The target is SdiA, a LuxR family quorum-sensing transcriptional regulator from Rhodobacterales: MRDPIIAWGFSTIGLARWSEIDLPDPFNILGQARDFGMLYGLCVSCGPMKSRTIASATRGDREFTDDEISQFSDLISRLHEFTEPPRSLTEAQIEALRCIAEGDRHAAAAARLNISESALKARLTAARTALLARTTAEAIQRARDYRLL

The starting design is a 63-residue minibinder: FPFDRPERLRPGSRWISIRFFPGNSVAIQVPAPFTLEADRREIFRRVRRRAPERLRRWLRAFQ

In silico complex, binder last:
């Protein structure tokens, strides 16, 4: 299925009105939008290729103003930033996650890293926070998904 | 994209659709007039939270 707004969003970073998109619409997605009352629209694309957020807003009564487009773009950019985990962890955080991922209990991991258990817990907590994870197991999985491990 | 789950746009409303790649999508119909706070609240309700403290700080920053 080919949606011209999604195609635009993967080819472009920025914002545009629907009327400014110069891409094929072979399934007439925008024409169908008009039939549903969606006459005026905008779209926003932000983030790198492997972590992209693409958003659209549409209305039936008038074009969005430049200020409204800017406000919507800011909202989507900030939502993307707050929902995307950081792209890197510190070496200390990576070391701690790797020990636990390899099966170490906290005491064994702390001994292997030559730090206290308290320091290990602090590193794991910081890693969970940075990865937006509730558990260490979730943090490990997310770190692997982002190739940080 | 606006038509992943299309529904007729109510008069005076806006349709907002957000796709995360990878991830889920969010689609909502929001009444006019446009307000950033109303859009933010509805979007937040629909987005799955993974780090509530960071989202709370973001919401407070828009007070």
């Amino acid at each position: 299925m080919r949606d011209p707004i999604i195609a635009w969003g993967f080819s472009t970073i920025g914002l545009a009105r629907w009327s400014e998109i110069d891409l094929p619409d072979p399934f007439n997605i925008l024409g169908q939008a008009r039939d549903f009352g969606m006459l005026y629209g905008l779209c926003v694309s932000c983030g790198p290729m492997k972590s992209r957020t693409i958003a659209s807003a549409t209305r039936g009564d008038r074009e969005f103003t430049d200020d409204e487009i800017s406000q919507f773009s800011d909202l989507i950019s900030r939502l993307h930033e707050f929902t995307e985990p950081p792209r890197s962890l510190t070496e200390a955080q990576i070391e701690a996650l790797r020990c636990i991922a390899e099966g170490d209990r906290h005491a064994a991991a702390a001994a292997r890293l030559n730090i206290s258990e308290s320091a290990l817990k602090a590193r794991l907590t910081a890693a969970r926070t940075a990865l937006l994870a509730r558990t260490t197991a979730e943090a490990i999985q997310r770190a692997r998904d982002y190739r940080l491990l | 994209f606006p038509f992943d789950r299309p529904e007729r746009l109510r008069p005076g409303s806006r349709w907002i659709s957000i796709r995360f790649f990878p991830g889920n999508s969010v689609a909502i119909q929001v009444p006019a007039p446009f307000t950033l706070e109303a859009d933010r609240r509805e979007i937040f309700r629909r987005v799955r939270r993974r780090a509530p403290e960071r989202l709370r700080r973001w919401l407070r920053a828009f007070q």

The site centres on a target strand, Thr53 to Arg59, which pairs with the binder's first strand. Beside it, target Phe64 and a helix bearing Gln71, Phe72, Leu75 and Leu79 form a largely hydrophobic surface, while the binder's N-terminal loop lies near target Phe36 and Met38. All structures and outcomes here are computed rather than measured, with each edit's effect inferred from how a model rates the predicted interface.

The first variant, Arg14Val/Pro22His, ranks level with the start. Valine in the binder's first strand keeps arginine's contact with target Phe64, and loop position 22 only grazes the target with either side chain. The start remains the working design.

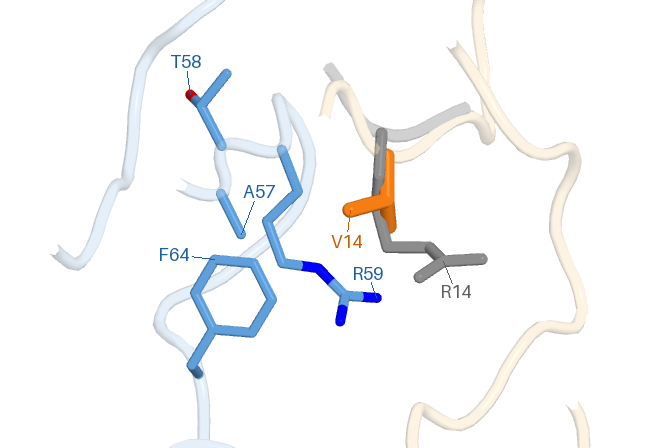
Arg14Val near target Arg59 and Phe64, with the old side chain gray, the new one orange and target residues blue. The close-ups each come from a single predicted structure, whose polar contacts are dashed; the description keeps to bonds found in a majority of the models.

Trp15Arg/Ser17Ala/Phe21Asn ranks higher and becomes the working design. All three positions keep their backbone hydrogen bonds to the target, and Arg15 lies against target Met38 as tryptophan did. Asn21 retains target Phe10 but gives up packing on Ile6, Arg52 and Ile54. These contacts do not explain the gain, and no single edit can be credited.

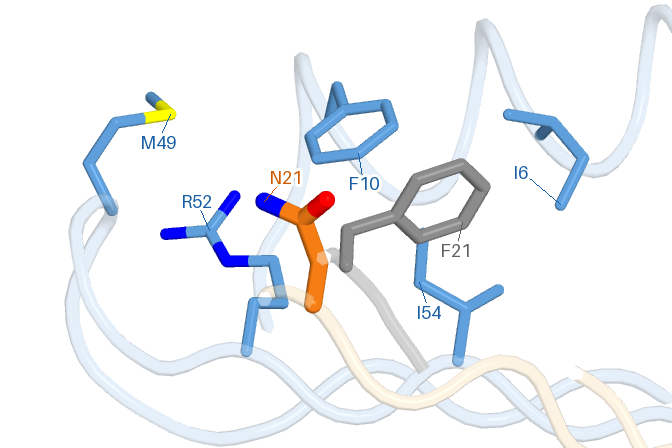
Phe21Asn beside target Ile6, Phe10, Arg52 and Ile54.

Phe1Gln/Arg19His/Ile43Phe scores below the working design. Binder Phe1 covered target Gln32, Ala33, Phe36 and Met38, whereas glutamine makes only a backbone hydrogen bond to Asp3. His19 preserves the strand pairing and Phe43 reaches target Leu75, so lost N-terminal packing is a plausible cause.

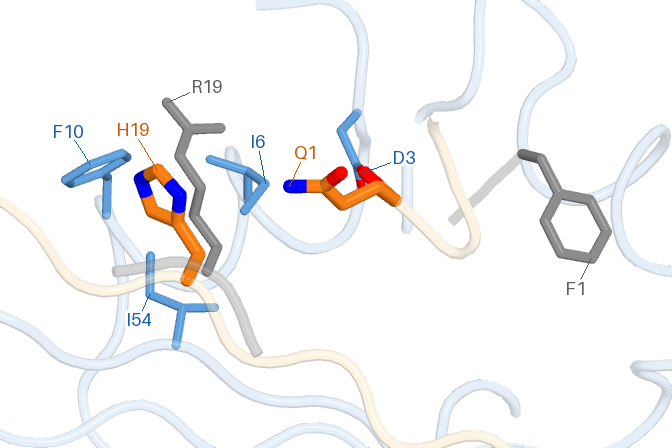
Phe1Gln and Arg19His near target Asp3, Ile6 and Ile54, with the old binder laid onto the new pose.

Arg15Ser/Asn21Trp/Leu36Asp is far less likely to bind, by the model. Ser15 loses target Met38, and binder loop residue 36 leaves target Gln71 and Leu75, perhaps because a carboxylate suits that nonpolar surface poorly. Trp21 adds packing on target Arg52, evidently too little to compensate.

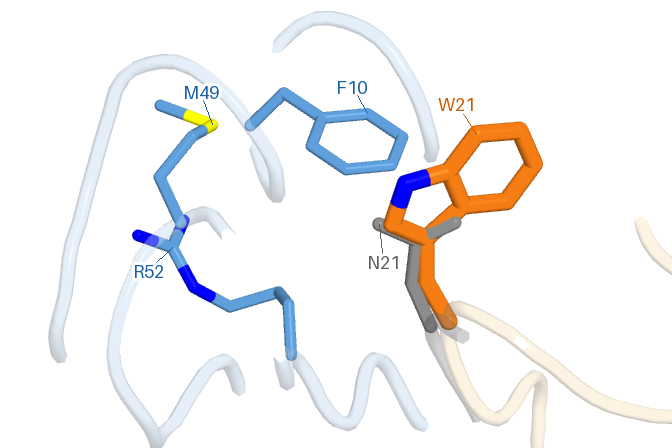
Asn21Trp beside target Phe10, Met49 and Arg52.

Arg54Pro ranks lower. From the binder's second helix, arginine hydrogen-bonded to the backbone of target Glu81, Phe82 and Glu84 and packed on Phe82 and Thr83. Proline holds no lasting contact, cannot donate those bonds and may also distort the helix.

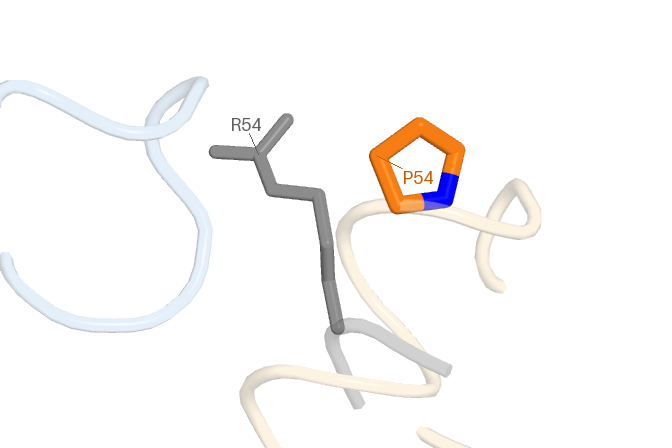
Arg54Pro, with the old binder laid onto the new pose and no target residue close enough to draw.

Ile16Glu/Leu36Asn/Ala51Arg scores far below the working design, and the model cannot place it reliably. Polar or charged groups replace the side chains that met target Phe72, Leu75 and Leu132, respectively. Losing several hydrophobic contacts at once probably accounts for the drop.

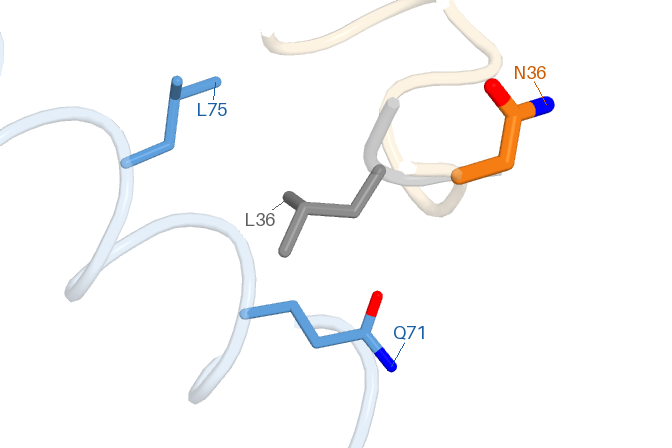
Leu36Asn with target Gln71 and Leu75.

Leu36Phe/Trp58Ile ranks higher and is carried forward. Where leucine touched target Gln71 and Leu75, the broader ring also reaches Ala57, Phe64, Glu68 and Phe72, apparently filling the space between strand and helix. The pose shifts, and binder residue 58 moves from target Leu75, Arg78, Leu79 and Phe82 to Asp145 and Tyr146. Either edit could contribute.

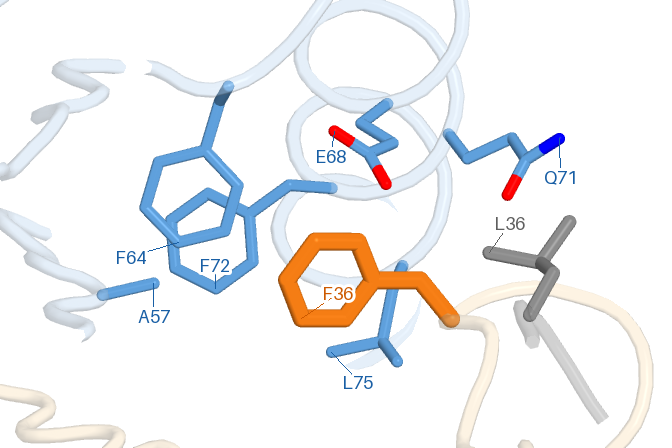
Leu36Phe among target Ala57, Phe64, Gln71, Phe72 and Leu75.

Arg14Val, now alone, scores above the working design and is kept. In the shifted pose, binder Arg14 sat close to target Arg59, also positively charged. Valine packs on both Arg59 and Phe64, probably relieving the repulsion. The starting design lacked that close approach, which may be why the edit brought no gain in the first variant.

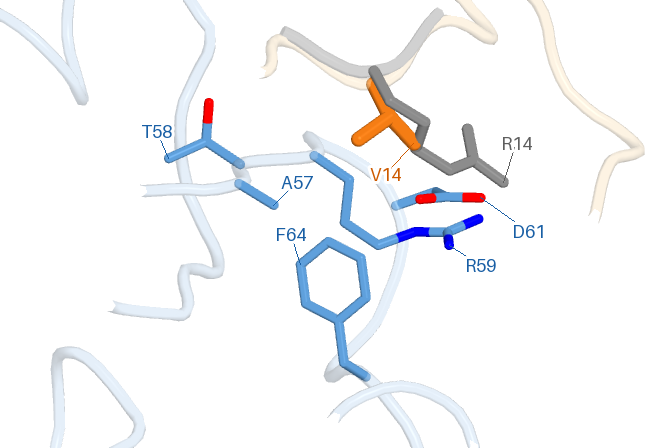
Arg14Val beside target Thr58, Arg59 and Phe64.

Phe3Leu/Phe36Leu/Glu37Arg ranks lower. Binder Leu36 holds target Gln71 and Phe72 but loses Phe64, Glu68 and Leu75, and Arg37 keeps only its backbone bond to Gln71. Binder Leu3 leaves the target strand for Ile29, Gln32 and Phe36. Thinner packing along the target helix may be responsible.

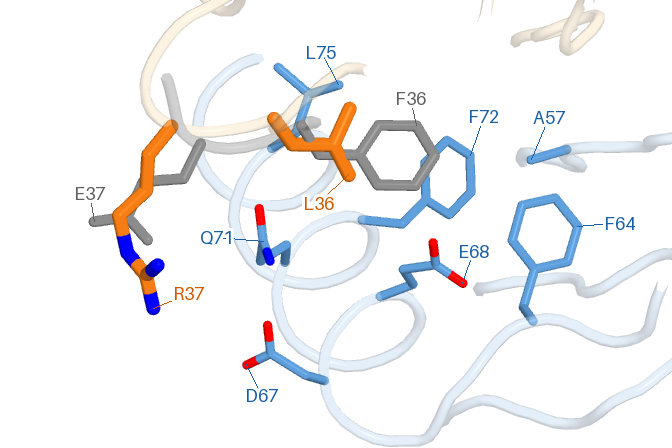
Phe36Leu and Glu37Arg near target Phe64, Glu68, Gln71, Phe72 and Leu75.

With Ile16Tyr/Glu37Tyr, the design ranks much lower. Tyr16 still meets target Phe72 and adds Ala57, but Tyr37 loses both the packing and the backbone bond that glutamate made with target Gln71. A bulky ring on the binder's strand might crowd the interface, though the two effects cannot be separated.

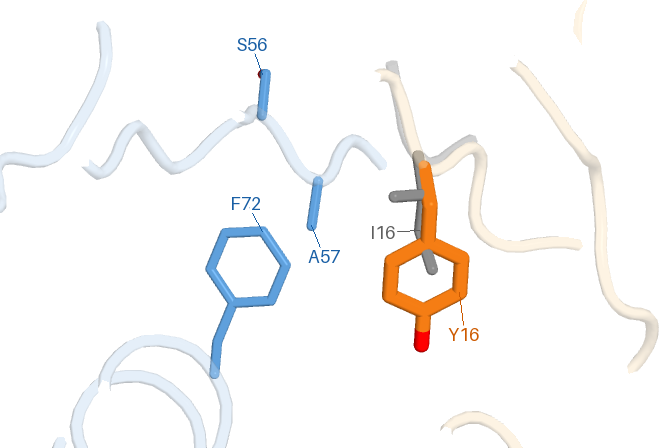
Ile16Tyr beside target Ser56, Ala57 and Phe72.

Phe3Leu alone leaves the ranking about unchanged and is not kept. Leucine moves to target Gln32, Ala33 and Phe36, while binder Phe1 takes over the vacated contacts with Asp3, Ile6 and Ala55. The loop seems able to trade roles, which points to positions 36 and 37 for the earlier loss with Phe3Leu/Phe36Leu/Glu37Arg.

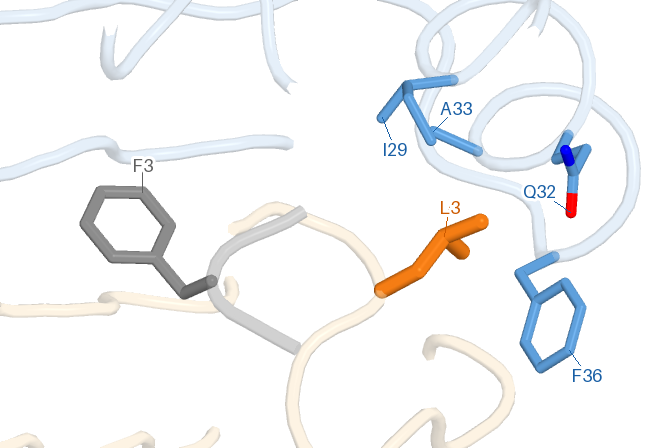
Phe3Leu near target Gln32, Ala33 and Phe36, with the old binder laid onto the new pose.

Val14Ile/Ala17Asn is less likely to bind, by the model. Ile14 still packs on target Arg59 and Phe64, and Asn17 still pairs with Ser56, so the local contacts offer no explanation. Elsewhere, binder Phe20 loses target Leu79 and binder Phe36 loses its bond to Gln71.

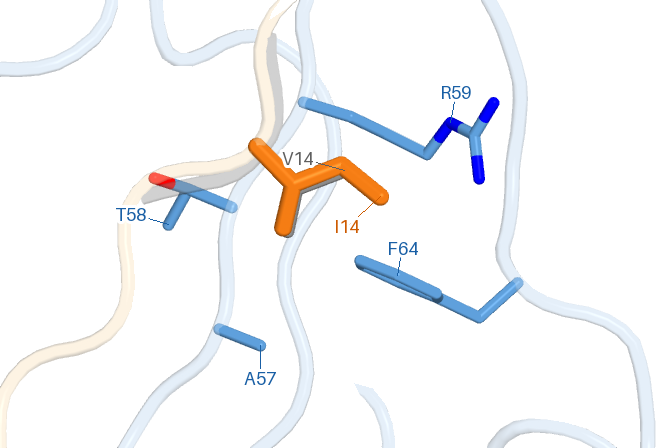
Val14Ile beside target Arg59 and Phe64.

Phe3Leu/Pro22His scores about the same as the working design, which stands. Leu3 again settles by target Gln32 and Phe36. His22 packs on target Leu132, where proline merely brushed Arg147, without evident benefit.

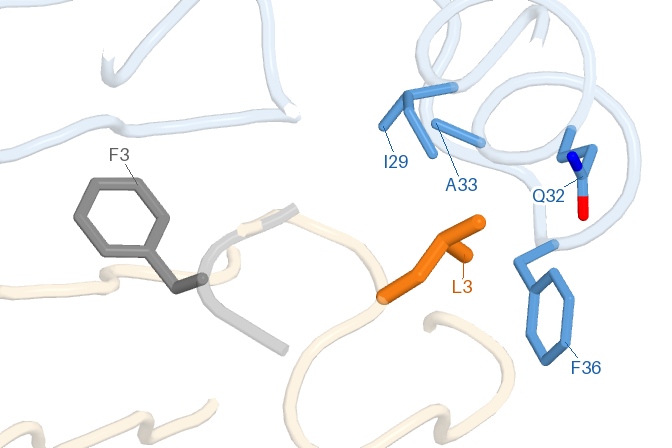
Phe3Leu near target Ile29, Gln32 and Phe36, with the old binder laid onto the new pose.

Pro22His by itself also ranks level and is set aside. Histidine reaches target Pro85 and Leu132, while binder Phe3 loses some packing. Added contact from this loop does not necessarily raise predicted binding.

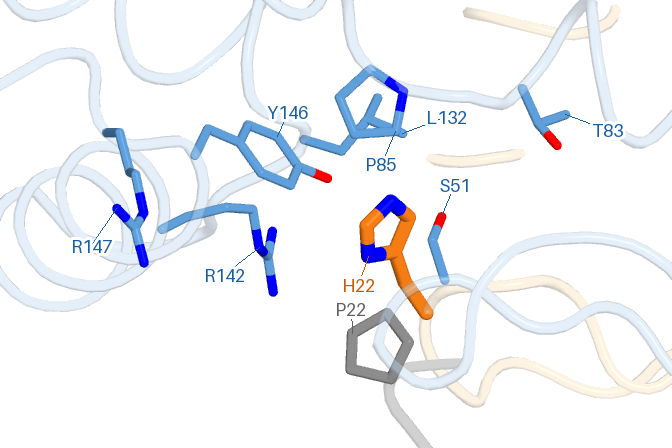
Pro22His near target Pro85, Leu132 and Arg147.

Phe36Lys scores far below the working design. The ring's contacts with target Phe64, Glu68, Gln71, Phe72 and Leu75 all vanish, and lysine finds no stable partner. Binder Phe34 moves onto target Phe64 and Phe72 without rescuing the design. This single edit strongly suggests that position 36 needs hydrophobic bulk.

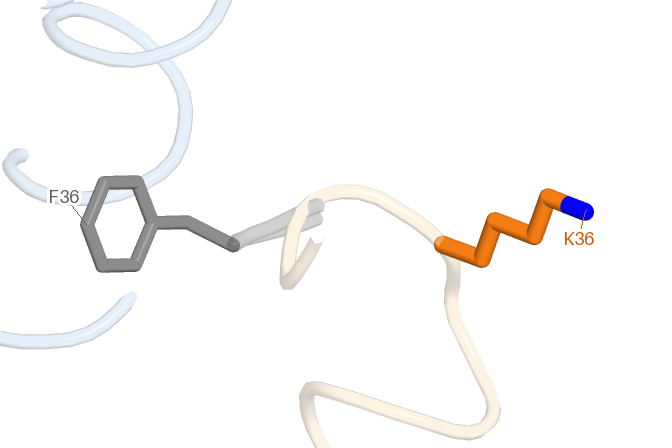
Phe36Lys, with the old binder laid onto the new pose and no target residue close enough to draw.

Phe20Tyr ranks lower. At the end of the binder's first strand, phenylalanine touched target Leu79 and Thr83, whereas tyrosine keeps only Thr83. The added hydroxyl may be poorly accommodated against this largely nonpolar helix face.

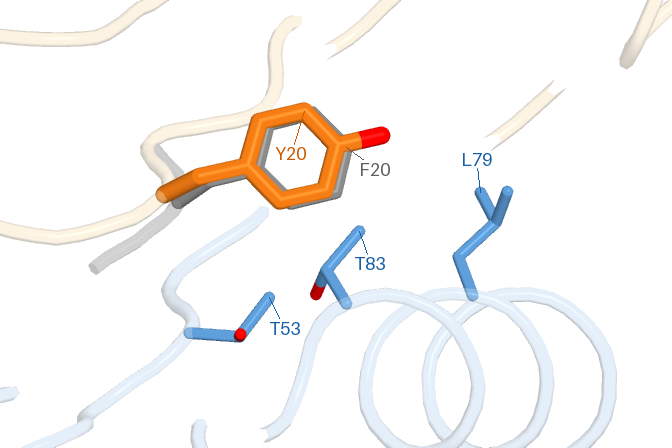
Phe20Tyr beside target Thr53, Leu79 and Thr83.

Val14Ala/Phe20Tyr ranks much lower. Tyr20 retains target Leu79 this time, so losing that contact cannot be a general explanation for tyrosine's cost. Ala14 gives up target Arg59 and Phe64 and only skims Thr58. The drop exceeds that of Phe20Tyr alone, suggesting that valine's packing matters.

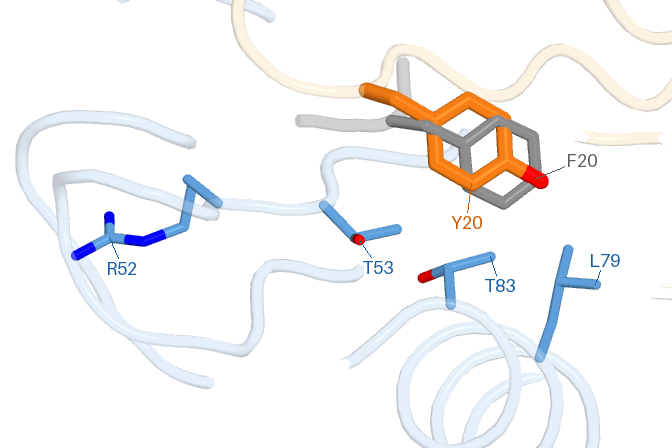
Phe20Tyr near target Arg52, Thr53, Leu79 and Thr83.

The best design carries Arg14Val/Trp15Arg/Ser17Ala/Phe21Asn/Leu36Phe/Trp58Ile and ranks far above the start, with a confidently predicted interface: FPFDRPERLRPGSVRIAIRFNPGNSVAIQVPAPFTFEADRREIFRRVRRRAPERLRRILRAFQ

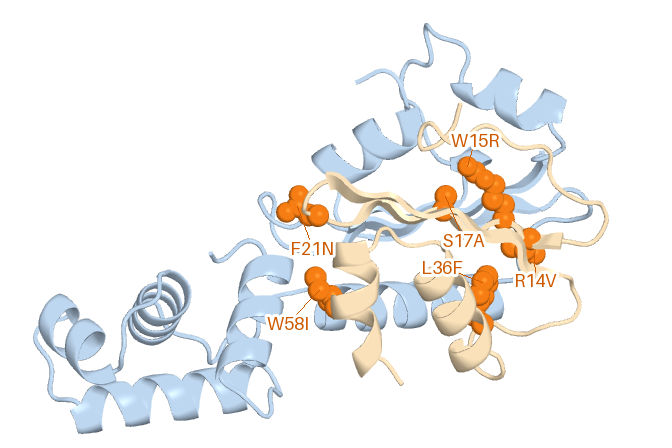
The final complex, with the target pale blue, the binder pale orange and side chains that differ from the start as orange spheres.

The predictions favor a binder that pairs backbone to backbone with target Ile54, Ser56 and Thr58 and covers the neighbouring helix with hydrophobic side chains. Binder position 36 does best with phenylalanine, spanning target Phe64, Phe72 and Leu75. Position 14 suits valine, which reaches target Phe64 without placing a positive charge beside Arg59. Position 20 prefers phenylalanine to tyrosine against target Leu79 and Thr83, and position 54 prefers arginine to proline. On evidence from combined edits only, Phe1, Ile16 and Glu37 of the binder are worth keeping, while positions 3 and 22 tolerate the substitutions tried. Above all, the predictions argue against charged or polar side chains at binder position 36.